One tryptophan, the only one in this target, stood on a strand beside a helix that carried both oily and charged side chains. The target was UPF0125 protein C41B8_12195 from Salinisphaera, and the binder was an antibody Fv, a heavy and a light variable domain.

Target sequence: MSEQPSKRVEVVFALPGRCWRENVSVPVDADAQAVAEASGLAMVCREATGRGPAAYGVYGRKINAADVVGDGQRLELYRPLTVDPRERRRRRTEKT

Starting antibody, heavy then light: VH: QVQLVQSGAEVKKPGSSVKVSCKASGYTSTYNIINWVRQAPGQGLEWMGRVNIYFGKIDYAEKFKKRVTITADKSTSTAYMELSSLRSEDTAVYYCARQNPDNAGLAYWGQGTLVTVSS VL: EIVLTQSPDFQSVTPKEKVTITCSANSALDYLYWYQQKPDQSPKLWVHGTSNLASGVPSRFSGSGSGTDFTLTINSLEAEDAATYYCHHIEPGLLTFGGGTKVEIK

Predicted complex (target, then binder):
Amino acid sequence: MSEQPSKRVEVVFALPGRCWRENVSVPVDADAQAVAEASGLAMVCREATGRGPAAYGVYGRKINAADVVGDGQRLELYRPLTVDPRERRRRRTEKT
Amino acid sequence: QVQLVQSGAEVKKPGSSVKVSCKASGYTSTYNIINWVRQAPGQGLEWMGRVNIYFGKIDYAEKFKKRVTITADKSTSTAYMELSSLRSEDTAVYYCARQNPDNAGLAYWGQGTLVTVSS
Amino acid sequence: EIVLTQSPDFQSVTPKEKVTITCSANSALDYLYWYQQKPDQSPKLWVHGTSNLASGVPSRFSGSGSGTDFTLTINSLEAEDAATYYCHHIEPGLLTFGGGTKVEIK
Repeated sequence: MSEQPSKRVEVVFALPGRCWRENVSVPVDADAQAVAEASGLAMVCREATGRGPAAYGVYGRKINAADVVGDGQRLELYRPLTVDPRERRRRRTEKT
Repeated sequence: QVQLVQSGAEVKKPGSSVKVSCKASGYTSTYNIINWVRQAPGQGLEWMGRVNIYFGKIDYAEKFKKRVTITADKSTSTAYMELSSLRSEDTAVYYCARQNPDNAGLAYWGQGTLVTVSS
Repeated sequence: EIVLTQSPDFQSVTPKEKVTITCSANSALDYLYWYQQKPDQSPKLWVHGTSNLASGVPSRFSGSGSGTDFTLTINSLEAEDAATYYCHHIEPGLLTFGGGTKVEIK
């Protein structure tokens, strides 16, 4: 059995009125996508929205799916944009 | 290729328990969620619960949570569903099903296990 | 909890005619799934994301709807389409099926 260095990452996924949090141990070289899948929250996002996460973040800053998440950091999964009535109203009222 | 193979049919008496197995094999990932769905003769589909085999997280349908125990063996990629205090209305085909990793739909189904409860 | 109500429970339809199956939810849903099940067979994923046909599903099928009302349509019924169709919704930790609609060839 080979032992690989690991890191501990908190993963968060939120919808209006609901939030999921999971802590996972993953290899130190795991990127945001791998961490999200290992946490199970990528599947929660698919179940809640019908698609995978649209974006990833660390402390409110967007990162790429292939960026490595640091030990002890909090990875945020952002829901995909769907039909948003408020966003659609804003777009329709803009002079274009 | 993903395959889900279930244990064989069972005949049980009221008041007893049954334990059905579901082995996932073939092309699989480490992220593996197995759902249990039953269907009484001539009736619709009922979701009973699920388990994440890799992480061990379990969700139960409220209707079944007092009588169902769902477990998993990560080393064999096998999920188990045990239903206790059997009644005649528990006669059904019990399916396991795996969610599609891209869209979460139940795309892979076991062959079903008929459980017959009769005195 | 989400409740899915299918209508009708049963349809007997002449070949080549249109079949419409509805699924109504007790609260708004972002999307819906459909399954086809033939006698003595496991269910098959038929539609995901409200309108996306699963692999191998003939183009005569279409899914549509939003909010609380969803529809599965067969534009020209073929003999092999005789089956029971279930709508289905997934929330994290909770999966719900409709009661089913049986479609037969008249």

The tryptophan was W20. Along its strand lay R18, E22, V24 and V26, and the facing helix offered A38, M43, R46, E47 and A48. The site therefore mixed greasy patches with charges of both signs. All structures and rankings here came from computation on modelled interfaces; nothing was measured at the bench. Antibody residues are numbered straight along each chain. The starting design could not be placed on the target with confidence, so its contacts were unknown.

The first mutant carried one edit in the first light-chain loop, light Y31->D, exchanging an aromatic ring for a small negative charge. What Y31 touched was uncertain. The mutant ranked worse than the starting design, which remained the best design so far. The aspartate version could not be placed reliably either, so the contacts offer no explanation.

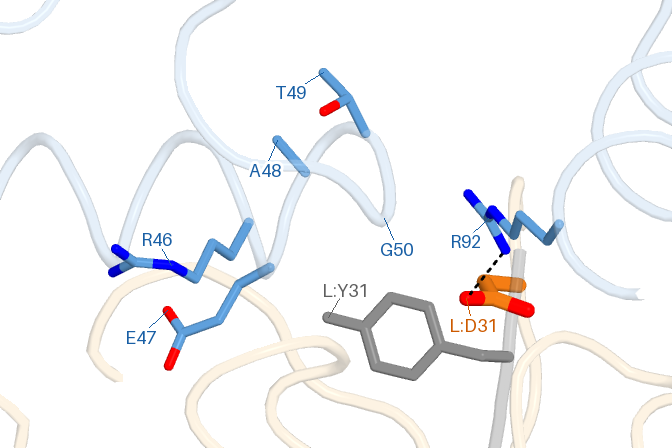
Light Y31->D near target residues R46, E47, A48, T49, G50 and R92, with the old side chain gray, the new one orange and the target's residues blue. Here and below, any dashes link polar atoms that lie close in one sampled model; the text counts only contacts that most of the models share.

The next mutant combined heavy F55->H, in the second heavy loop, with heavy P101->L, in the third. Neither old residue had a trustworthy set of contacts. The pair ranked far better, and both edits were carried forward. In the new model, H55 lay against V24 and S39 and its side chain hydrogen-bonded to the backbone of S39, while the backbone of L101 hydrogen-bonded to R46. Histidine can both fill space and form hydrogen bonds, which may have suited this spot, but the two edits were not tested apart.

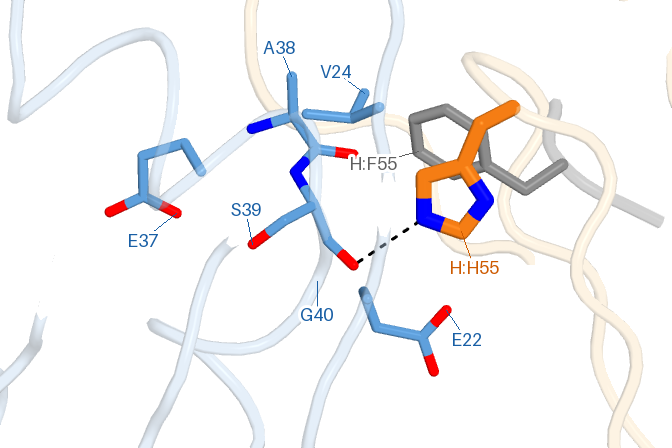
Heavy F55->H beside target residues E22, V24, E37, A38, S39 and G40.

Two glycines came next, both in the third heavy loop: heavy L101->G and heavy A104->G. L101 held R46 through its backbone, and A104 only grazed M43, R46 and E47. This mutant scored below the best design so far and was set aside. G101 kept the backbone bond to R46, but G104 reached only M43, and faintly. Farther away, heavy Y54 lost its contacts with V24 and V26, and heavy K57 lost its salt bridge with E22. Removing two side chains probably weakened the fit, though the pair cannot be separated.

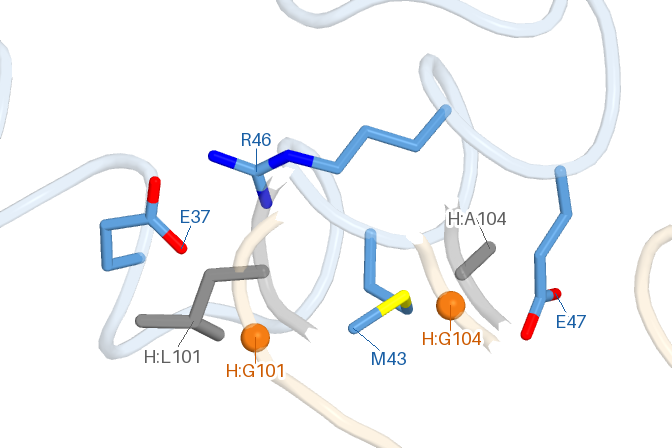
Heavy L101->G and A104->G near target residues E37, M43, R46 and E47.

The following mutant paired heavy D102->N with light A28->G. D102 touched R46 only lightly, and A28 had no steady contact with the target. The ranking stayed about level, and the edits were not kept. N102 remained just as loosely placed beside R46, G28 touched nothing steadily, and Y54 lost V24. The negative charge at 102 was apparently doing little.

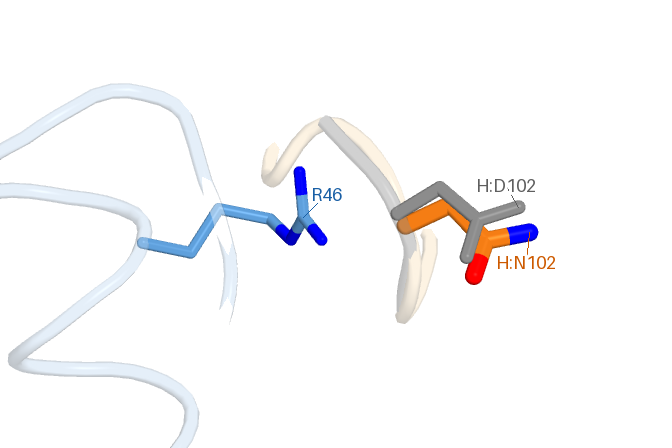
Heavy D102->N beside target residue R46.

Heavy Y54->F, in the second heavy loop, took away a single hydroxyl. Y54 rested against V24, V26 and A38. Predicted affinity was essentially unchanged, and the tyrosine stayed. F54 covered the same three residues, which suggests that the aromatic ring mattered more here than the hydroxyl.

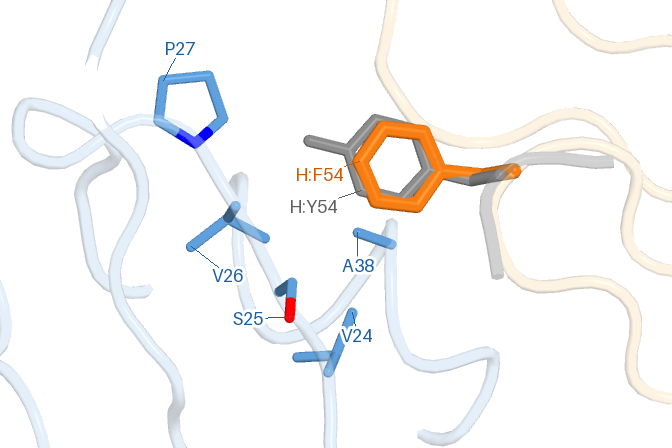
Heavy Y54->F among target residues V24, S25, V26, P27 and A38.

Another double mutant joined heavy R50->L to heavy L101->F. R50, in the second heavy loop, formed a salt bridge with E47, and L101 gave its backbone bond to R46. The result ranked far worse and was dropped. The model no longer settled into a reliable pose. Leucine cannot pair with the charge on E47, a likely part of the trouble, but the larger ring at 101 may have contributed too.

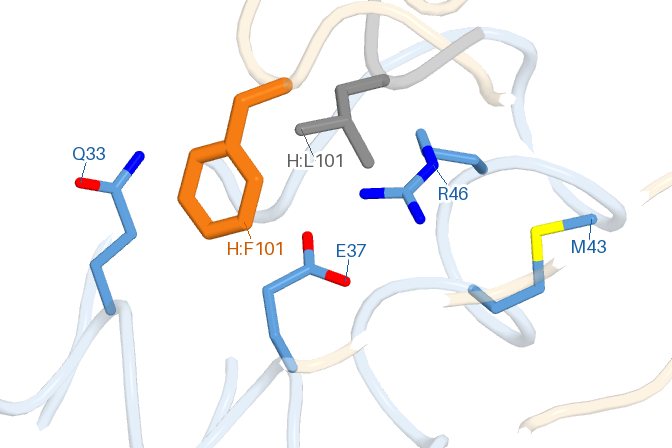
Heavy L101->F near target residues Q33, E37, M43 and R46.

Attention then passed to the third light loop, with light P92->K alone. P92 sat against W20, V44, E47 and A48. This mutant scored far below the best design so far, and P92 was retained. No dependable placement survived. A long, charged side chain was probably a poor replacement for a compact, nonpolar one beside W20 and V44.

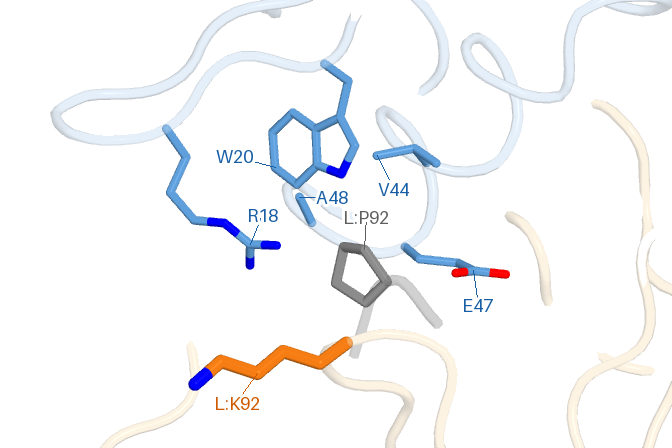
Light P92->K near target residues R18, W20, V44, E47 and A48.

Glutamine was placed at two positions at once: heavy L101->Q and light Y31->Q. L101 made its usual backbone bond to R46. Y31 hydrogen-bonded through its side chain to the backbone of R46 and E47 and lay over G50. The mutant ranked worse and was not kept. Q101 preserved the backbone bond, whereas Q31 merely brushed R46, E47 and G50. Contacts also disappeared from heavy Y54 to V26, from K57 to E22 and from Q99 to M43. Loss of the aromatic ring at light 31 is a plausible cause, but not an isolated one.

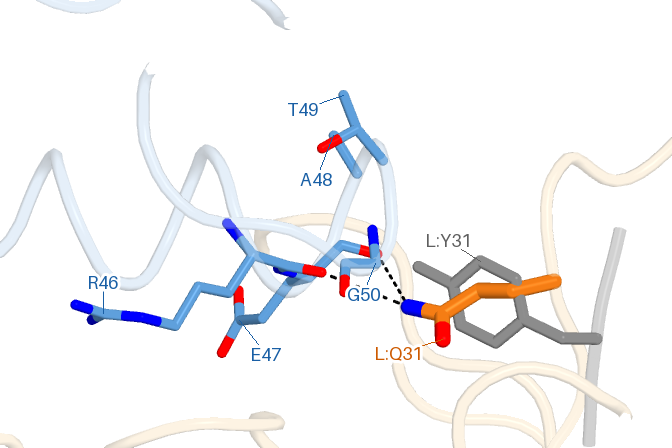
Light Y31->Q near target residues R46, E47, A48, T49 and G50.

The next mutant returned to two light positions, with light Y31->W and light P92->N. As before, Y31 bonded to the backbone of R46 and E47, and P92 covered W20, V44, E47 and A48. Its rank was much the same as that of the best design so far, so neither edit was adopted. W31 lay against A48, T49 and G50, and N92 hydrogen-bonded to R18. Heavy Y31, a different residue, moved from M43 to E37, and K57 lost E22. New contacts may have offset those given up, with an aromatic ring still present at light 31.

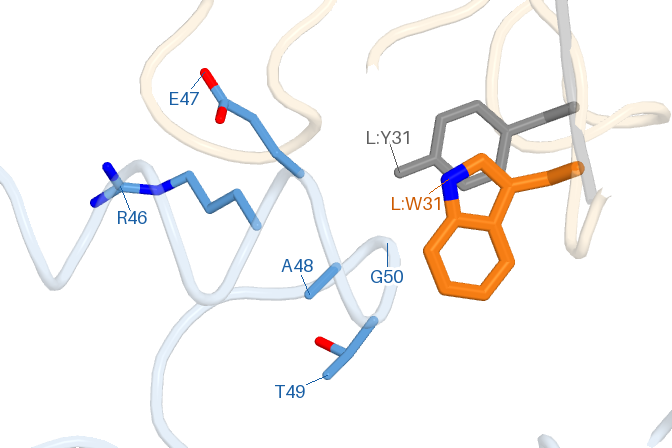
Light Y31->W near target residues R46, E47, A48, T49 and G50.

Heavy H55->Y was then tried together with heavy L101->P. H55 touched V24 and S39 and bonded to the backbone of S39, and L101 held R46 through its backbone. This pair ranked worse and went no further. The whole pose shifted: Y55 met only A38, although P101 kept the bond to R46. Heavy A104 gained E47, but Y54 lost V24 and V26, and K57 lost E22. Tyrosine's greater bulk may have fitted the histidine's place poorly.

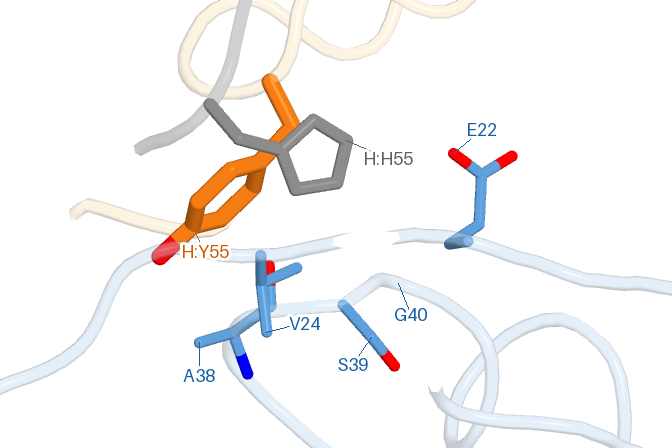
Heavy H55->Y near target residues E22, V24, A38, S39 and G40.

Light H89->Q changed a residue in the third light loop that had no steady contact with the target. Predicted affinity was higher, and Q89 joined the best design so far. The glutamine made no steady contact either. Elsewhere, H55 exchanged its bond to the backbone of S39 for one to E22, and K57 lost its salt bridge with E22. These mixed changes do not explain the gain.

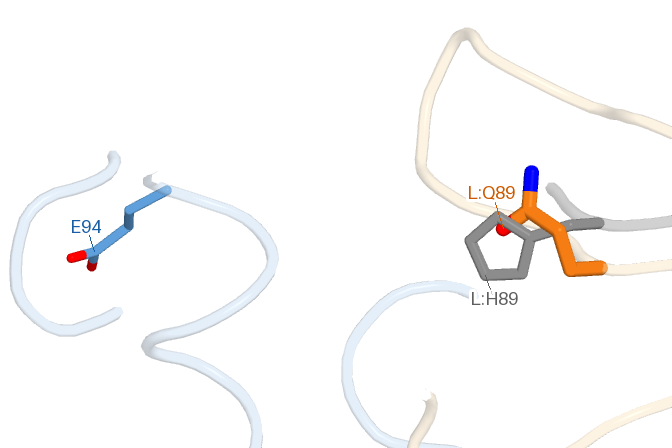
Light H89->Q, drawn with target residue E94.

Heavy N100->V replaced a polar side chain in the third heavy loop with a nonpolar one of similar size. N100 came close only to M43, and weakly. The mutant ranked far worse, so the asparagine remained. No reliable pose was found for V100. So slight a contact cannot account for so large a drop, and the cause stays open.

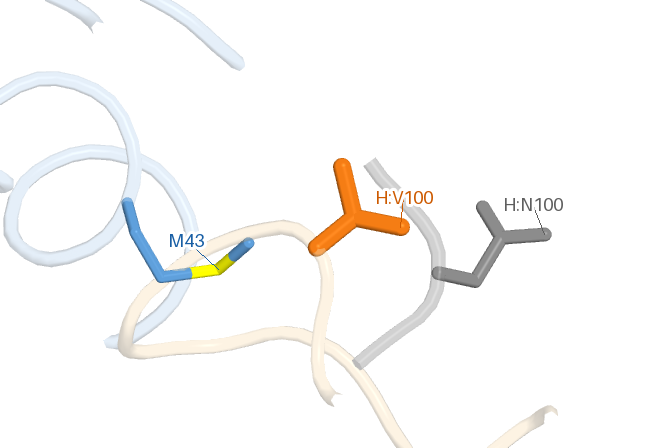
Heavy N100->V laid onto the earlier design's pose, with target residue M43.

In the first light loop, light D30->Q removed a negative charge that had only light contact with A48. The score neither rose nor fell noticeably, and the edit was not carried forward. Q30 grazed A48 and T49. The charge was evidently not essential in this setting.

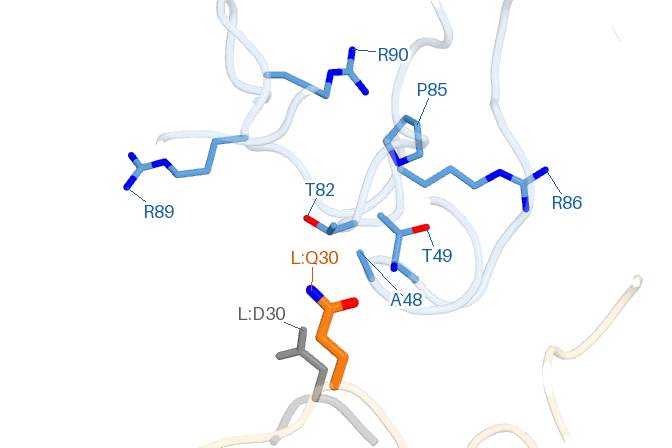
Light D30->Q near target residues A48, T49, T82, P85, R86, R89 and R90.

Heavy S29->F, in the first heavy loop, was joined to light I90->V, in the third light loop. S29 had no steady contact, while I90 lay against E47. The double mutant ranked better, and both edits were retained. F29 settled among V26, P27, A30, A34 and A38, and V90 still met E47. Heavy T30 gained A34 and E37, heavy N32 bonded through its side chain to the backbone of E37, and H55 gave up its bond to E22. A large nonpolar ring facing small nonpolar residues is the likeliest reason, though the edits came together.

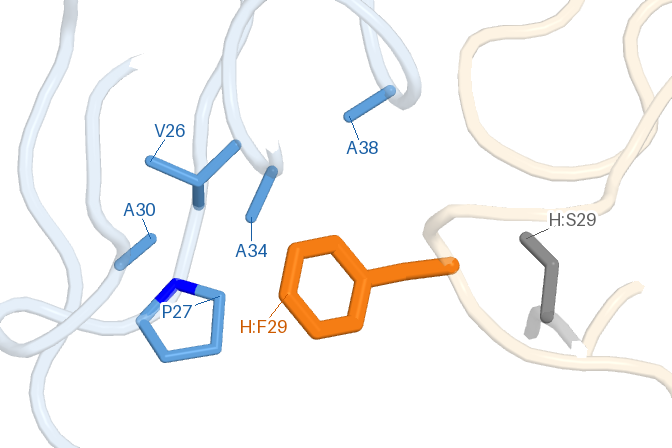
Heavy S29->F, with the old binder laid onto the new pose, near target residues V26, P27, A30, A34 and A38.

Light D30->E and light P92->G were made together. D30 lightly touched A48, R91 and R92, and P92 covered W20, V44, E47 and A48. This mutant scored far below the best design so far and was rejected. E30 kept only its faint touch on A48, and G92 only grazed R18. F29 also lost A30, A34 and A38. Glycine has no side chain to replace the proline's cover, a probable factor, but the two edits share the result.

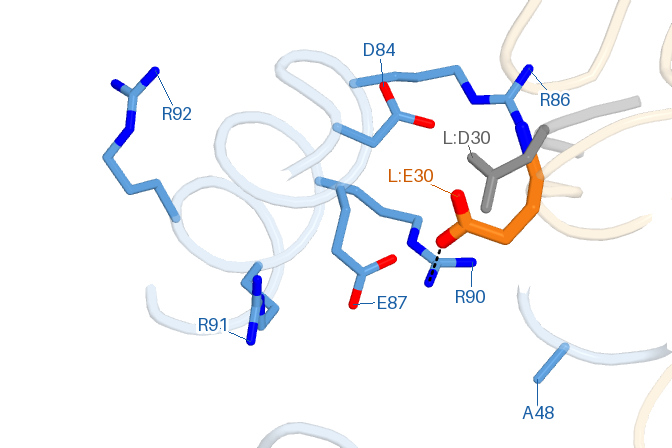
Light D30->E near target residues A48, D84, R86, E87, R90, R91 and R92.

Light S27->T accompanied light Y31->K. S27 had no steady contact, whereas Y31 bonded to the backbone of R46 and E47 and lay over T49 and G50. Predicted affinity was lower, and the tyrosine was kept. K31 held the backbone of E47 and stayed against G50, but lost R46 and T49; T27 touched nothing steadily. F29 lost A30 and A34, and N32 lost E37. A flexible chain may simply cover less than an aromatic ring.

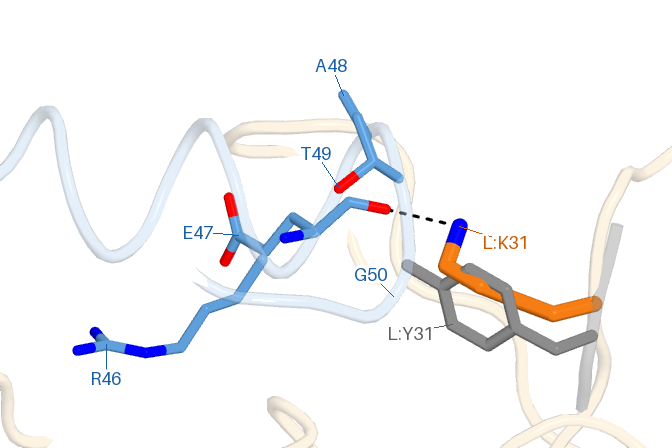
Light Y31->K near target residues R46, E47, A48, T49 and G50.

Heavy A104->Y was combined with light A28->H. A104 rested on R46, and A28 had no steady contact. The pair ranked far worse and was discarded. Neither new residue could be placed with confidence. Tyrosine is much larger than alanine, so crowding at 104 is possible, though the histidine was not ruled out.

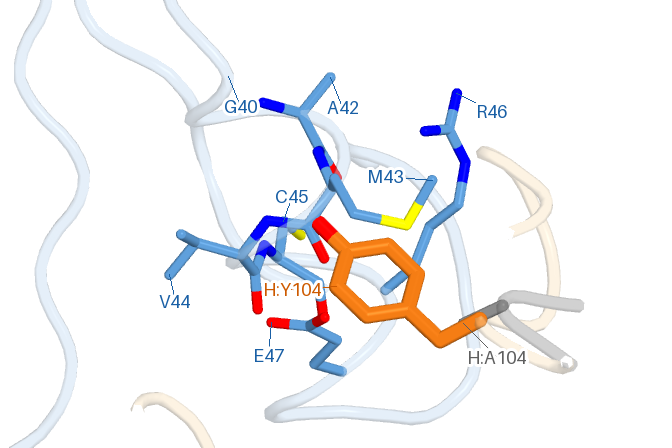
Heavy A104->Y laid onto the earlier design's pose, near target residues G40, A42, M43, V44, C45, R46 and E47.

Heavy F29->Q came with heavy R50->D. F29 covered V26, P27, A30, A34 and A38, and R50 paired with E47. The mutant fell far below the best design so far and was not adopted. Its pose could not be trusted. Glutamine is a poor match for a nonpolar patch, and aspartate would repel E47; either or both may have been responsible.

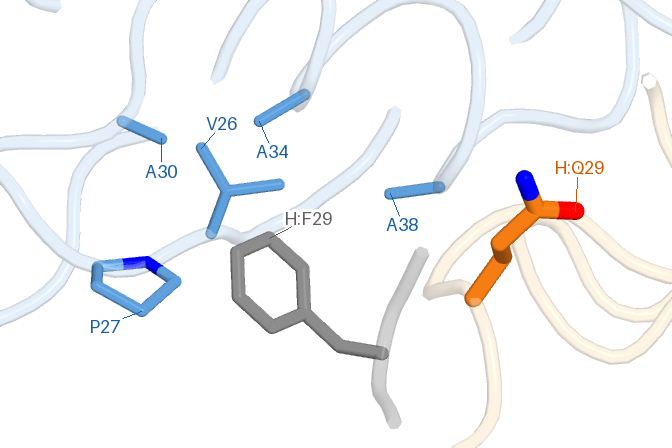
Heavy F29->Q laid onto the earlier design's pose, near target residues V26, P27, A30, A34 and A38.

The overall best was therefore the design carrying heavy S29->F, F55->H and P101->L with light H89->Q and I90->V. It ranked far better than the start, and its modelled interface was confident.

Final antibody, heavy then light: VH: QVQLVQSGAEVKKPGSSVKVSCKASGYTFTYNIINWVRQAPGQGLEWMGRVNIYHGKIDYAEKFKKRVTITADKSTSTAYMELSSLRSEDTAVYYCARQNLDNAGLAYWGQGTLVTVSS VL: EIVLTQSPDFQSVTPKEKVTITCSANSALDYLYWYQQKPDQSPKLWVHGTSNLASGVPSRFSGSGSGTDFTLTINSLEAEDAATYYCHQVEPGLLTFGGGTKVEIK

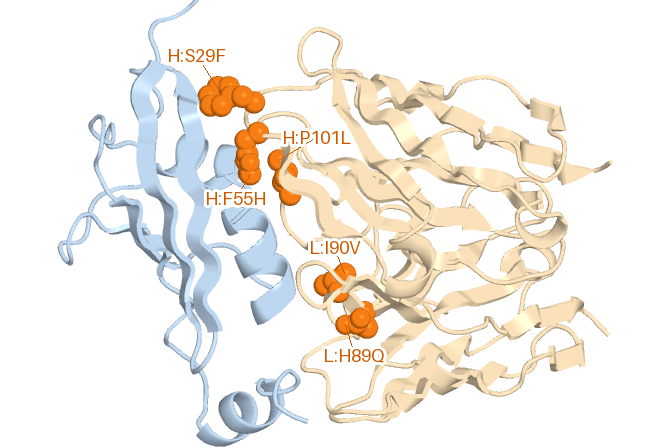
The whole final complex, with the target pale blue, the binder pale orange and the side chains that differ from the start as orange spheres.

For this target, the predictions favored an aromatic, nonpolar side chain at heavy 29, over V26, P27 and the small alanines, and an aromatic one at heavy 54, where phenylalanine did as well as tyrosine. They favored histidine at heavy 55, near V24 and S39, and arginine at heavy 50, opposite E47, though edits at both were tested only in pairs. At heavy 101 the backbone bond to R46 survived several side chains, so leucine's own share is unclear. Heavy 100 favored asparagine over valine for reasons the contacts did not show, and heavy 104 seemed to favor a small residue, alanine over glycine or tyrosine, again only from pairs.

On the light chain, an aromatic residue at 31 was favored over aspartate, glutamine or lysine. Proline at 92 suited the surface around W20; asparagine was tolerated alongside tryptophan at 31, while lysine alone was strongly disfavored. Glutamine at 89 helped without touching the target steadily. The predictions therefore advise against losing the positive charge facing E47, putting lysine beside W20, or stripping the aromatic cover from the helix and its following loop. Whether any of these antibodies truly binds remains unknown.